# A nanobody against a Flavobacterium PqqD family protein

The binder covers an exposed strand edge, the helices beside it and a hydrophobic groove between them, with acidic residues along the rim. This surface belongs to an HPr-rel-A system PqqD family protein from an unclassified Flavobacterium.

Target sequence: MKLNRSLAISDNGFIFNPNTGDSFSVNDLGLSILQKIREGNSKKDIVAALCADYNAEKSVIEKDMDEFLKVIRTHQLIEFNDEA

Starting nanobody: QVQLVETGGGLVQPGGSLKLSCAASGSIFRDSEVGWYRQAPGKQRELVATMDRDGNTYSEDSVKGRFTISRDNAKNTVYLQMNSLKPEDTAVYYCNALAEERVGFQYWGQGTQVTVSS

Predicted starting complex, target first:
């Protein structure tokens, strides 16, 4: 997966998608996840980093991550490559 | 796809009333904190009113008693009833919804113009 290249993402978490005209915002956790996606990290690597940073159970982080990815995919903020 | 669309703005005389609507293309409002904000020319966007997921409401002092936020979950729509309108209420009005609390994910509409003028 990768971020849509067209997004305008500010350091305070404001997000504009010029392809749809939609505006969103996220908190610091959401911004951190989006930045890790932009850096090319896999879902697995992002989950591992969040577990370490928040000292939280993997299953909890995976559920929260899946819910977030569903929302941002719906709004064309990320692109999924076809999987092998 | 979730989109927020504000309607109901327009030109109204001081003392008049308007009812704004904000429709979502999904069921996002059922479990979300929702809000109305406004932005006057040359000013920053400011909070007007909110309703949490339990139905508790909050309004800024400048509009308290004049503006009422409400929600119809069956229609997936949020309203702002504006009474006793003043020229100072002139602004673009935006609705928003907090869709994912853990990451603070909020949707914003494109706004509807309200003009209060003689």
């Amino acid at each position: 997966m990768k971020l849509n290249r067209s997004l305008a993402i500010s350091d305070n978490g404001f997000i504009f998608n010029p392809n749809t005209g939609d505006s969103f915002s996220v908190n610091d956790l959401g911004l951190s996840i989006l930045q890790k996606i932009r850096e090319g990290n896999s879902k697995k690597d992002i989950v591992a980093a969040l577990c370490a940073d928040y000292n939280a159970e993997k299953s909890v982080i995976e559920k929260d991550m899946d819910e977030f990815l569903k929302v941002i995919r719906t709004h064309q903020l990320i692109e999924f490559n076809d999987e092998a | 796809q979730v989109q927020l669309v504000e309607t109901g703005g327009g030109l109204v005389q001081p003392g008049g009333s308007l009812k704004l609507s904000c429709a979502a293309s999904g069921s996002i409002f059922r479990d979300s904190e929702v809000g109305w904000y406004r932005q006057a020319p040359g000013k920053q966007r400011e909070l007007v009113a909110t309703m949490d997921r339990d139905g508790n409401t909050y309004s800024e002092d400048s509009v308290k008693g004049r503006f009422t936020i409400s929600r119809d979950n069956a229609k997936n729509t949020v309203y702002l009833q504006m009474n006793s309108l003043k020229p100072e209420d002139t602004a673009v009005y935006y609705c928003n919804a907090l869709a994912e609390e853990r990451v603070g994910f909020q949707y914003w509409g494109q706004g509807t113009q309200v003009t209060v003028s003689s």

All structures and effects described here come from computation, and none has been measured. Numbering is sequential along each chain and follows no antibody scheme. Each variant is compared with the parent sequence, the best design up to that point.

At the outset, binder Gln106 in CDR3 and Trp108 in the framework pair through their backbones with target Ser25 and Ser23. Binder Val103 and Phe105 occupy the groove. Substitutions lie in CDR3 unless otherwise noted.

## The strand edge and the groove

Y107F removes the hydroxyl from a tyrosine that rests against target Phe24 and His75 and hydrogen-bonds to the latter. Once it is made, the binder is predicted to grip the target far more loosely than the parent sequence does. No reliable bound arrangement emerges, and the contacts alone do not explain so large a loss.

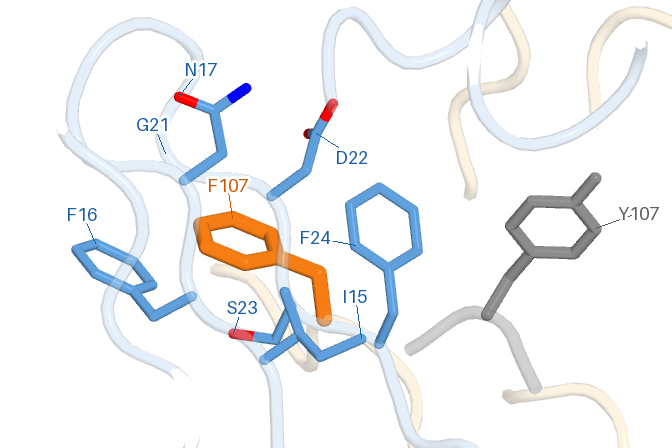
Y107F laid onto the parent pose near target Asp22, Ser23 and Phe24, with the old side chain gray, the new one orange and target residues blue. Here and below, any dashes link polar atoms that lie close in one sampled model; only those that persist from model to model count as bonds in the text.

R102K/V103L/F105Y/Q106N exchanges four residues for close relatives. Binder Arg102 forms a salt bridge with target Asp64, and Gln106 pairs with the strand. Val103 touches target Leu29, Gly30 and Phe68, while Phe105 sits among target Phe24, Val26, Val71, His75 and Leu77. Probably, on the computed evidence, the set leaves the nanobody binding much less tightly. Its placement becomes uncertain. Larger side chains may crowd the groove, but no single substitution can be blamed.

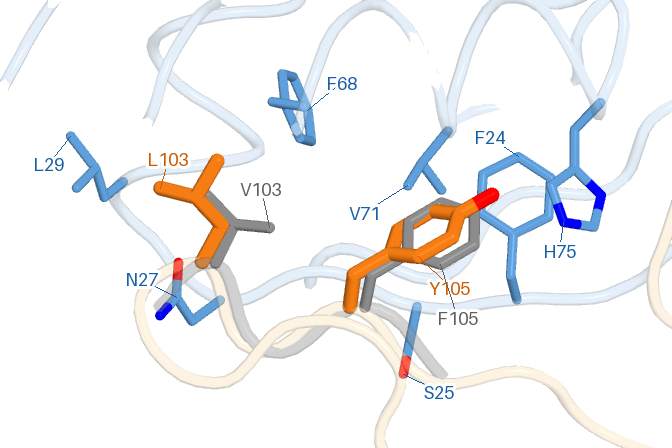
F105Y and V103L with target Phe24, Leu29, Phe68 and Val71.

F105E puts a carboxylate in place of the ring lying between target Phe24, Val71 and their neighbors. When it is introduced into the parent sequence, predicted binding is greatly weakened. No dependable complex forms, likely because the groove loses a hydrophobic occupant and cannot readily bury a charge.

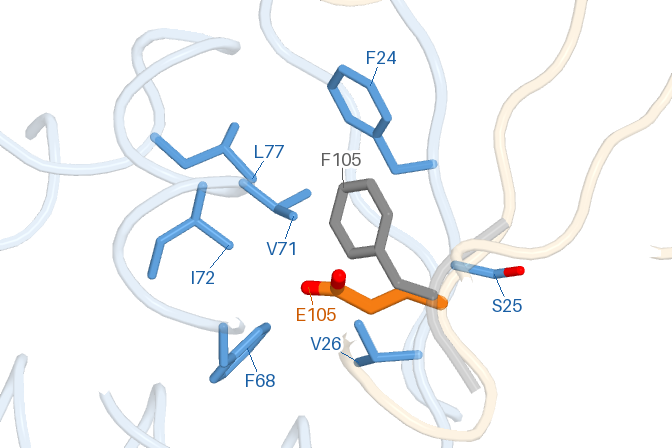
F105E laid onto the parent pose among target Phe24, Val26, Val71 and Leu77.

Q106R changes the residue whose backbone pairs with target Ser25. According to the prediction, it makes the binder better at holding the target. Arg106 keeps the same bond, so the contacts do not explain the gain, though a positive charge may suit this acidic site. Q106R is carried forward.

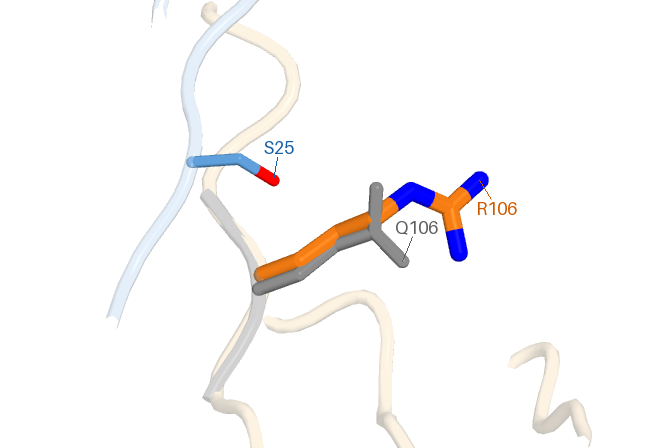
Q106R beside target Ser25.

E100I/G104V/F105V/Y107R replaces a glutamate close to the like-charged target Glu67 and a glycine that skims target Ser25 through Asn27. It also removes both aromatic rings, which between them touch target Phe24, Val71, Ile72 and His75. With these changes made, the binder is expected to grip far more loosely than the parent sequence. It has no clear position on the target, and lost packing may outweigh any relief of charge repulsion.

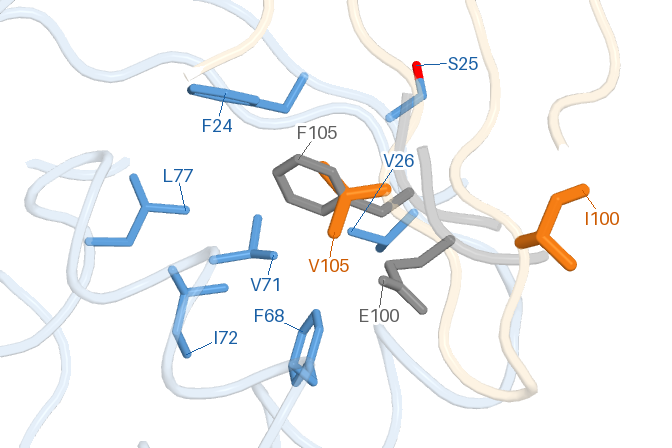
F105V and E100I with target Phe24, Phe68, Val71 and Ile72.

Y107W enlarges the ring lying against target Phe24 and His75. In the model, it leaves the nanobody binding less tightly. Trp107 retains both neighbors and also reaches target Asp22, so the contacts offer no clear reason for the decline.

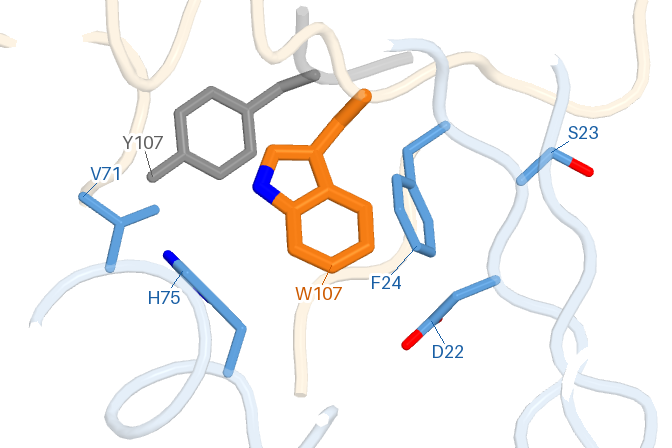
Y107W beside target Asp22, Phe24 and His75.

E100P/V103A/G104N/R106I alters the glutamate near target Glu67, the valine against target Leu29, Gly30 and Phe68, the adjoining glycine and the arginine paired with target Ser25. When the set enters the parent sequence, computed binding is sharply weakened. No convincing complex results. Alanine may underfill the groove and proline may distort the loop, but their effects are not separated.

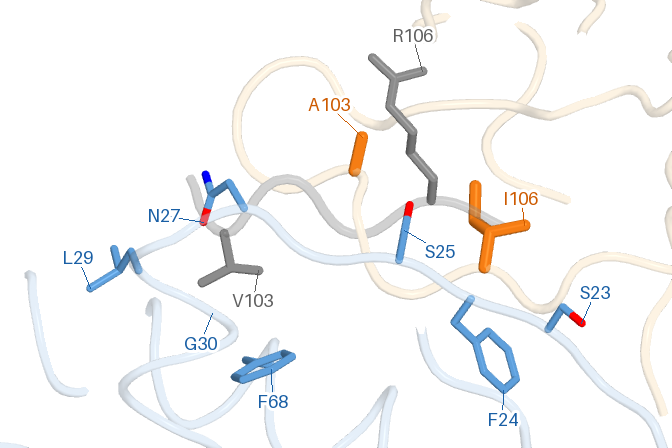
V103A and R106I laid onto the parent pose near target Ser25, Leu29, Gly30 and Phe68.

R102N/F105M/R106K/Y107F changes the arginine bridging to target Asp64, the arginine paired with target Ser25 and both rings on target Phe24. The prediction is that this makes the binder worse at holding the target. It still docks, with Asn102 hydrogen-bonded to target Asp64 and Glu67, Met105 in the groove and Lys106 paired with the strand. Phe107 touches target Asp22, Phe24 and His75, and the binder's N-terminus gains contacts with target Thr20 and His75. Methionine may be a passable stand-in for the ring. The loss is milder than with Y107F alone, which suggests that the needs of position 107 depend on its neighbors.

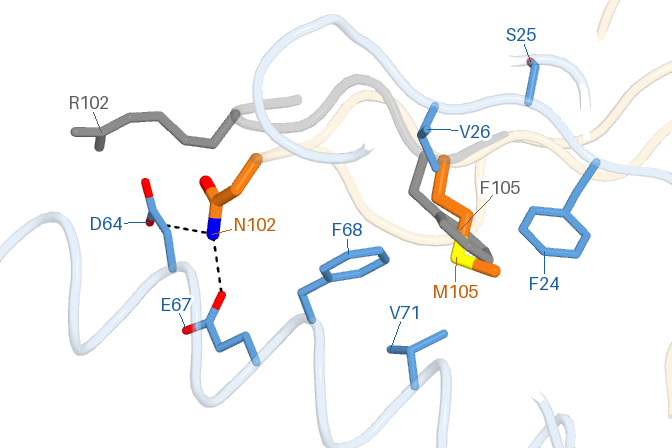
F105M and R102N with target Phe24, Val26, Asp64, Glu67 and Val71.

## The helix face around target His75 and the adjoining groove

A99L lengthens an alanine that has no consistent contact with the target. Once it is made, the binder is predicted to grip more tightly than the parent sequence does. Leu99 reaches target His75, as does binder Val2, while binder Tyr107 now touches and hydrogen-bonds to target Asp22. The leucine plausibly fills spare room beside the helix. A99L joins Q106R in the parent sequence.

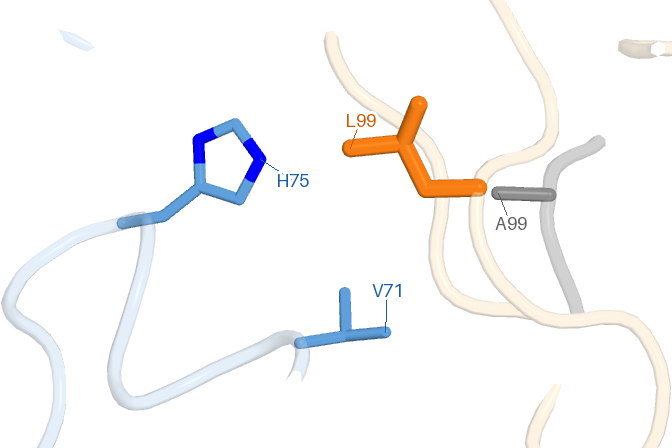
A99L beside target Val71 and His75.

L99D/R102H/G104R/R106G replaces that leucine on target His75, the arginines at target Asp64 and Ser25, and the glycine that grazes target Val26. Probably, judging by the model, the combination leaves the nanobody binding far less tightly. Its docking is unresolved. A bulky residue at 104 and a flexible one at 106 could both disturb backbone pairing.

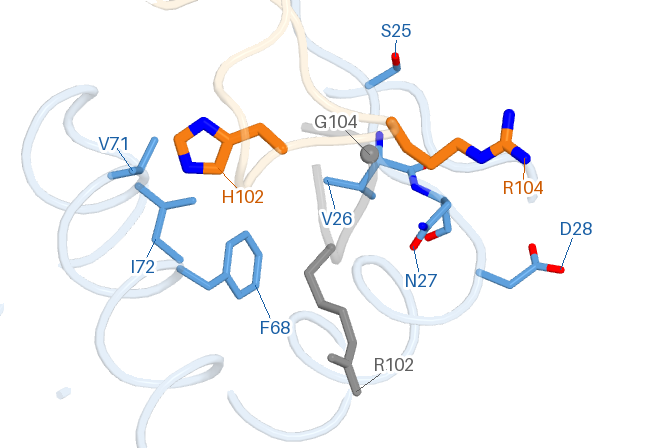
G104R and R102H laid onto the parent pose near target Ser25, Val26, Asn27 and Phe68.

L99F swaps the leucine touching target His75 for an aromatic residue. When it is introduced, modelled binding is weakened. Phe99 makes no persistent target contact, which suggests that the rigid ring fits this space less well than leucine.

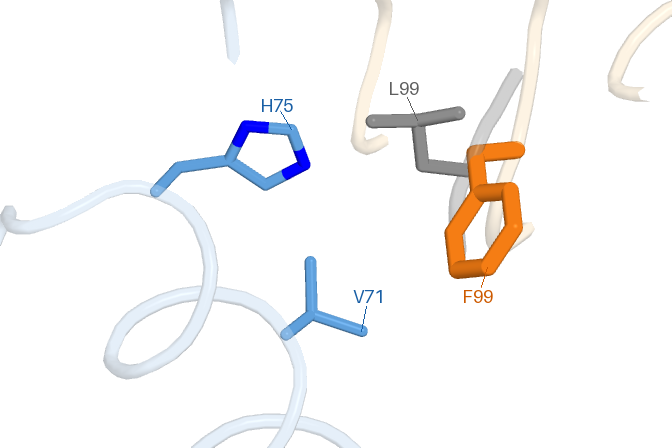
L99F with target Val71 and His75.

L99P/R102T/G104K/F105G removes the side chains that meet target His75, target Asp64 and the groove, and puts lysine at the lightly contacting glycine. According to the prediction, the binder becomes much worse at holding the target. No trustworthy arrangement is found. Emptying the groove is one likely cause among several.

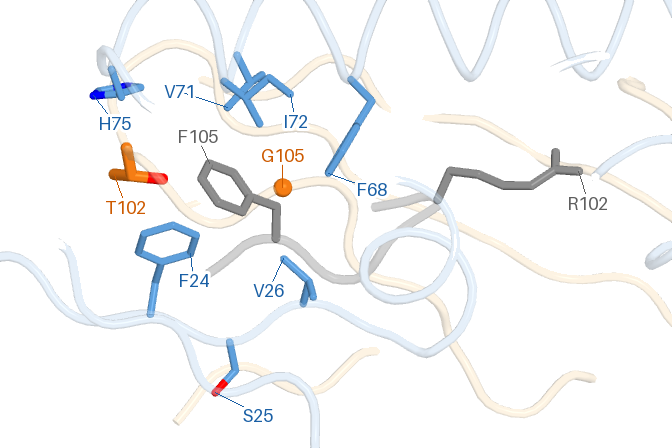
F105G and R102T with target Phe24, Val26, Phe68 and Val71.

L99A/R102F/R106Y/Y107N shortens the leucine on target His75 and turns the arginines at target Asp64 and Ser25 into aromatics. It also replaces the tyrosine on target Asp22 and Phe24. After these changes, the binder is expected to grip far more loosely than the parent sequence. The bound geometry is uncertain, and losing two positive charges near an acidic surface may contribute.

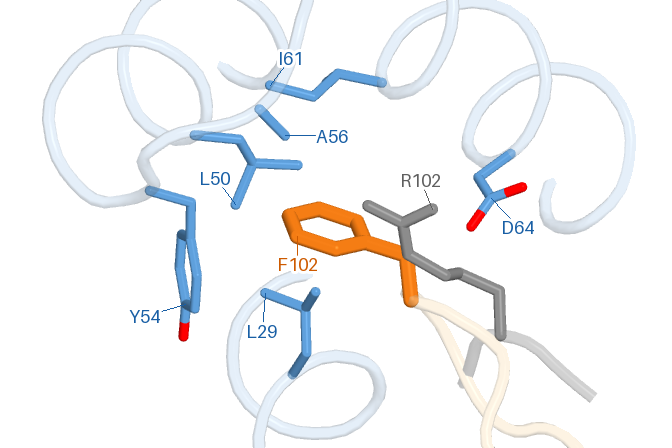
R102F with target Leu29, Tyr54, Ile61 and Asp64.

L99V/G104S/F105S/Y107D trims the leucine on target His75 and puts serines at the glycine near target Val26 and the phenylalanine in the groove. Aspartate replaces the tyrosine bonded to target Asp22. As computed, the set leaves the nanobody binding much less tightly. It finds no settled position, perhaps because serine cannot fill the groove and the two aspartates repel each other.

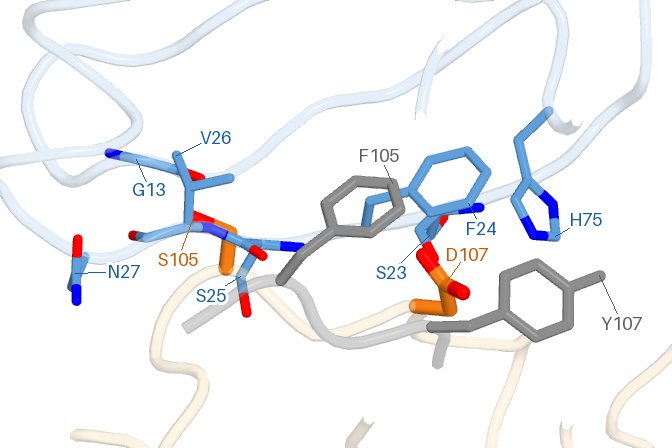
F105S and Y107D laid onto the parent pose near target Phe24, Val26 and His75.

## The acidic rim at target Asp64, Glu67 and Asp22

R53K/E100H/R102S/Y107V changes a CDR2 arginine with no regular target contact and a glutamate that only brushes target Glu67, Phe68 and Val71. It also replaces the arginine bridging to target Asp64 and the tyrosine on target Asp22 and Phe24. When these are introduced into the parent sequence, predicted binding is improved.

His100 hydrogen-bonds to the side chain and backbone of target Asp64 and lies against target Glu67 and Phe68. Ser102 also bonds to Asp64 and keeps the backbone bond to target Asn27, while Val107 rests on target Phe24. Binder Leu99 leaves target His75, but binder Gln1 now touches it and bonds to target Asp22 and Gln76. Trading an acid for a hydrogen-bond donor beside the acidic helix is a plausible source of the gain, though no variant isolates it. All four substitutions are carried forward.

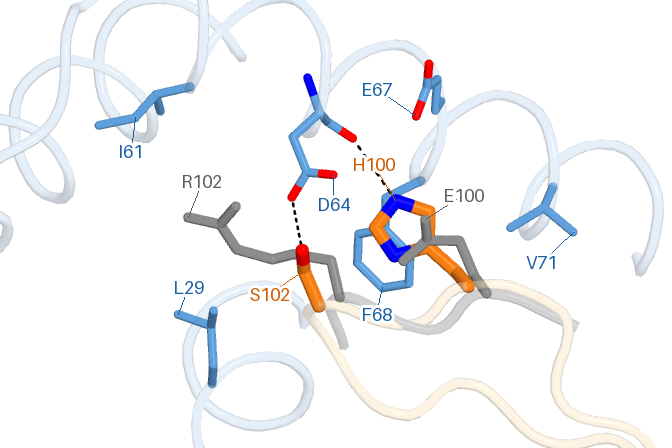
R102S and E100H with target Asp64, Glu67, Phe68 and Val71.

V107H puts a polar ring in place of the valine on target Phe24. According to the prediction, it makes the binder worse at holding the target. His107 keeps that contact and bonds to target Asp22, and binder Leu99 regains target His75. However, binder Gln1 and Val2 lose their contacts in the target's His75 and Gln76 region. In this setting, the larger side chain may displace the N-terminus.

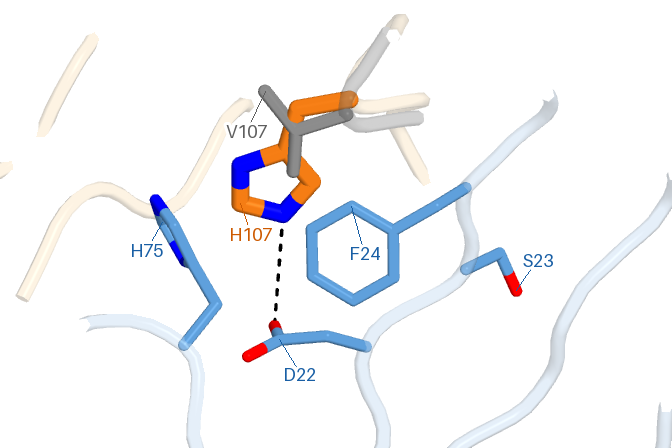
V107H beside target Asp22, Phe24 and His75.

## The whole interface

The best design carries R53K/A99L/E100H/R102S/Q106R/Y107V. It is predicted to bind far better than the starting nanobody, and its interface is modelled with confidence.

Final sequence: QVQLVETGGGLVQPGGSLKLSCAASGSIFRDSEVGWYRQAPGKQRELVATMDKDGNTYSEDSVKGRFTISRDNAKNTVYLQMNSLKPEDTAVYYCNALLHESVGFRVWGQGTQVTVSS

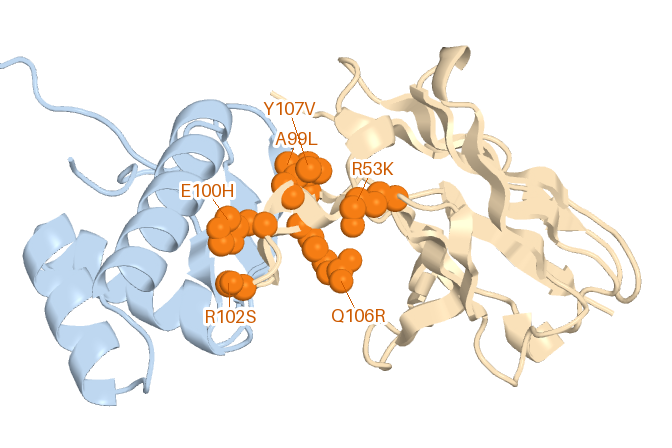
The final complex, with the target pale blue, the binder pale orange and the side chains that differ from the start as orange spheres.

The predictions favor a binder that pairs its backbone with the target while filling the groove. Binder Val103, Arg106 and Trp108 pair with target Asn27, Ser25 and Ser23, and framework Arg45 and Trp108 cover target Phe14. The groove is best served by phenylalanine at binder position 105, with valine at 103 and glycine at 104, although those two are only ever changed in combination. Arginine is preferred to glutamine at 106. Leucine at 99, which ends up against target Val71, is preferred to alanine or phenylalanine.

At the rim, the predictions favor histidine at 100 and serine at 102 as partners for target Asp64, together with a compact valine at 107 on target Phe24. They disfavor a charge at 105, combinations that put a small residue there, and combinations that bring proline into the loop. An added contact with target Asp22 is not enough to justify a larger residue at 107, since tryptophan and histidine each make one and each lower predicted binding.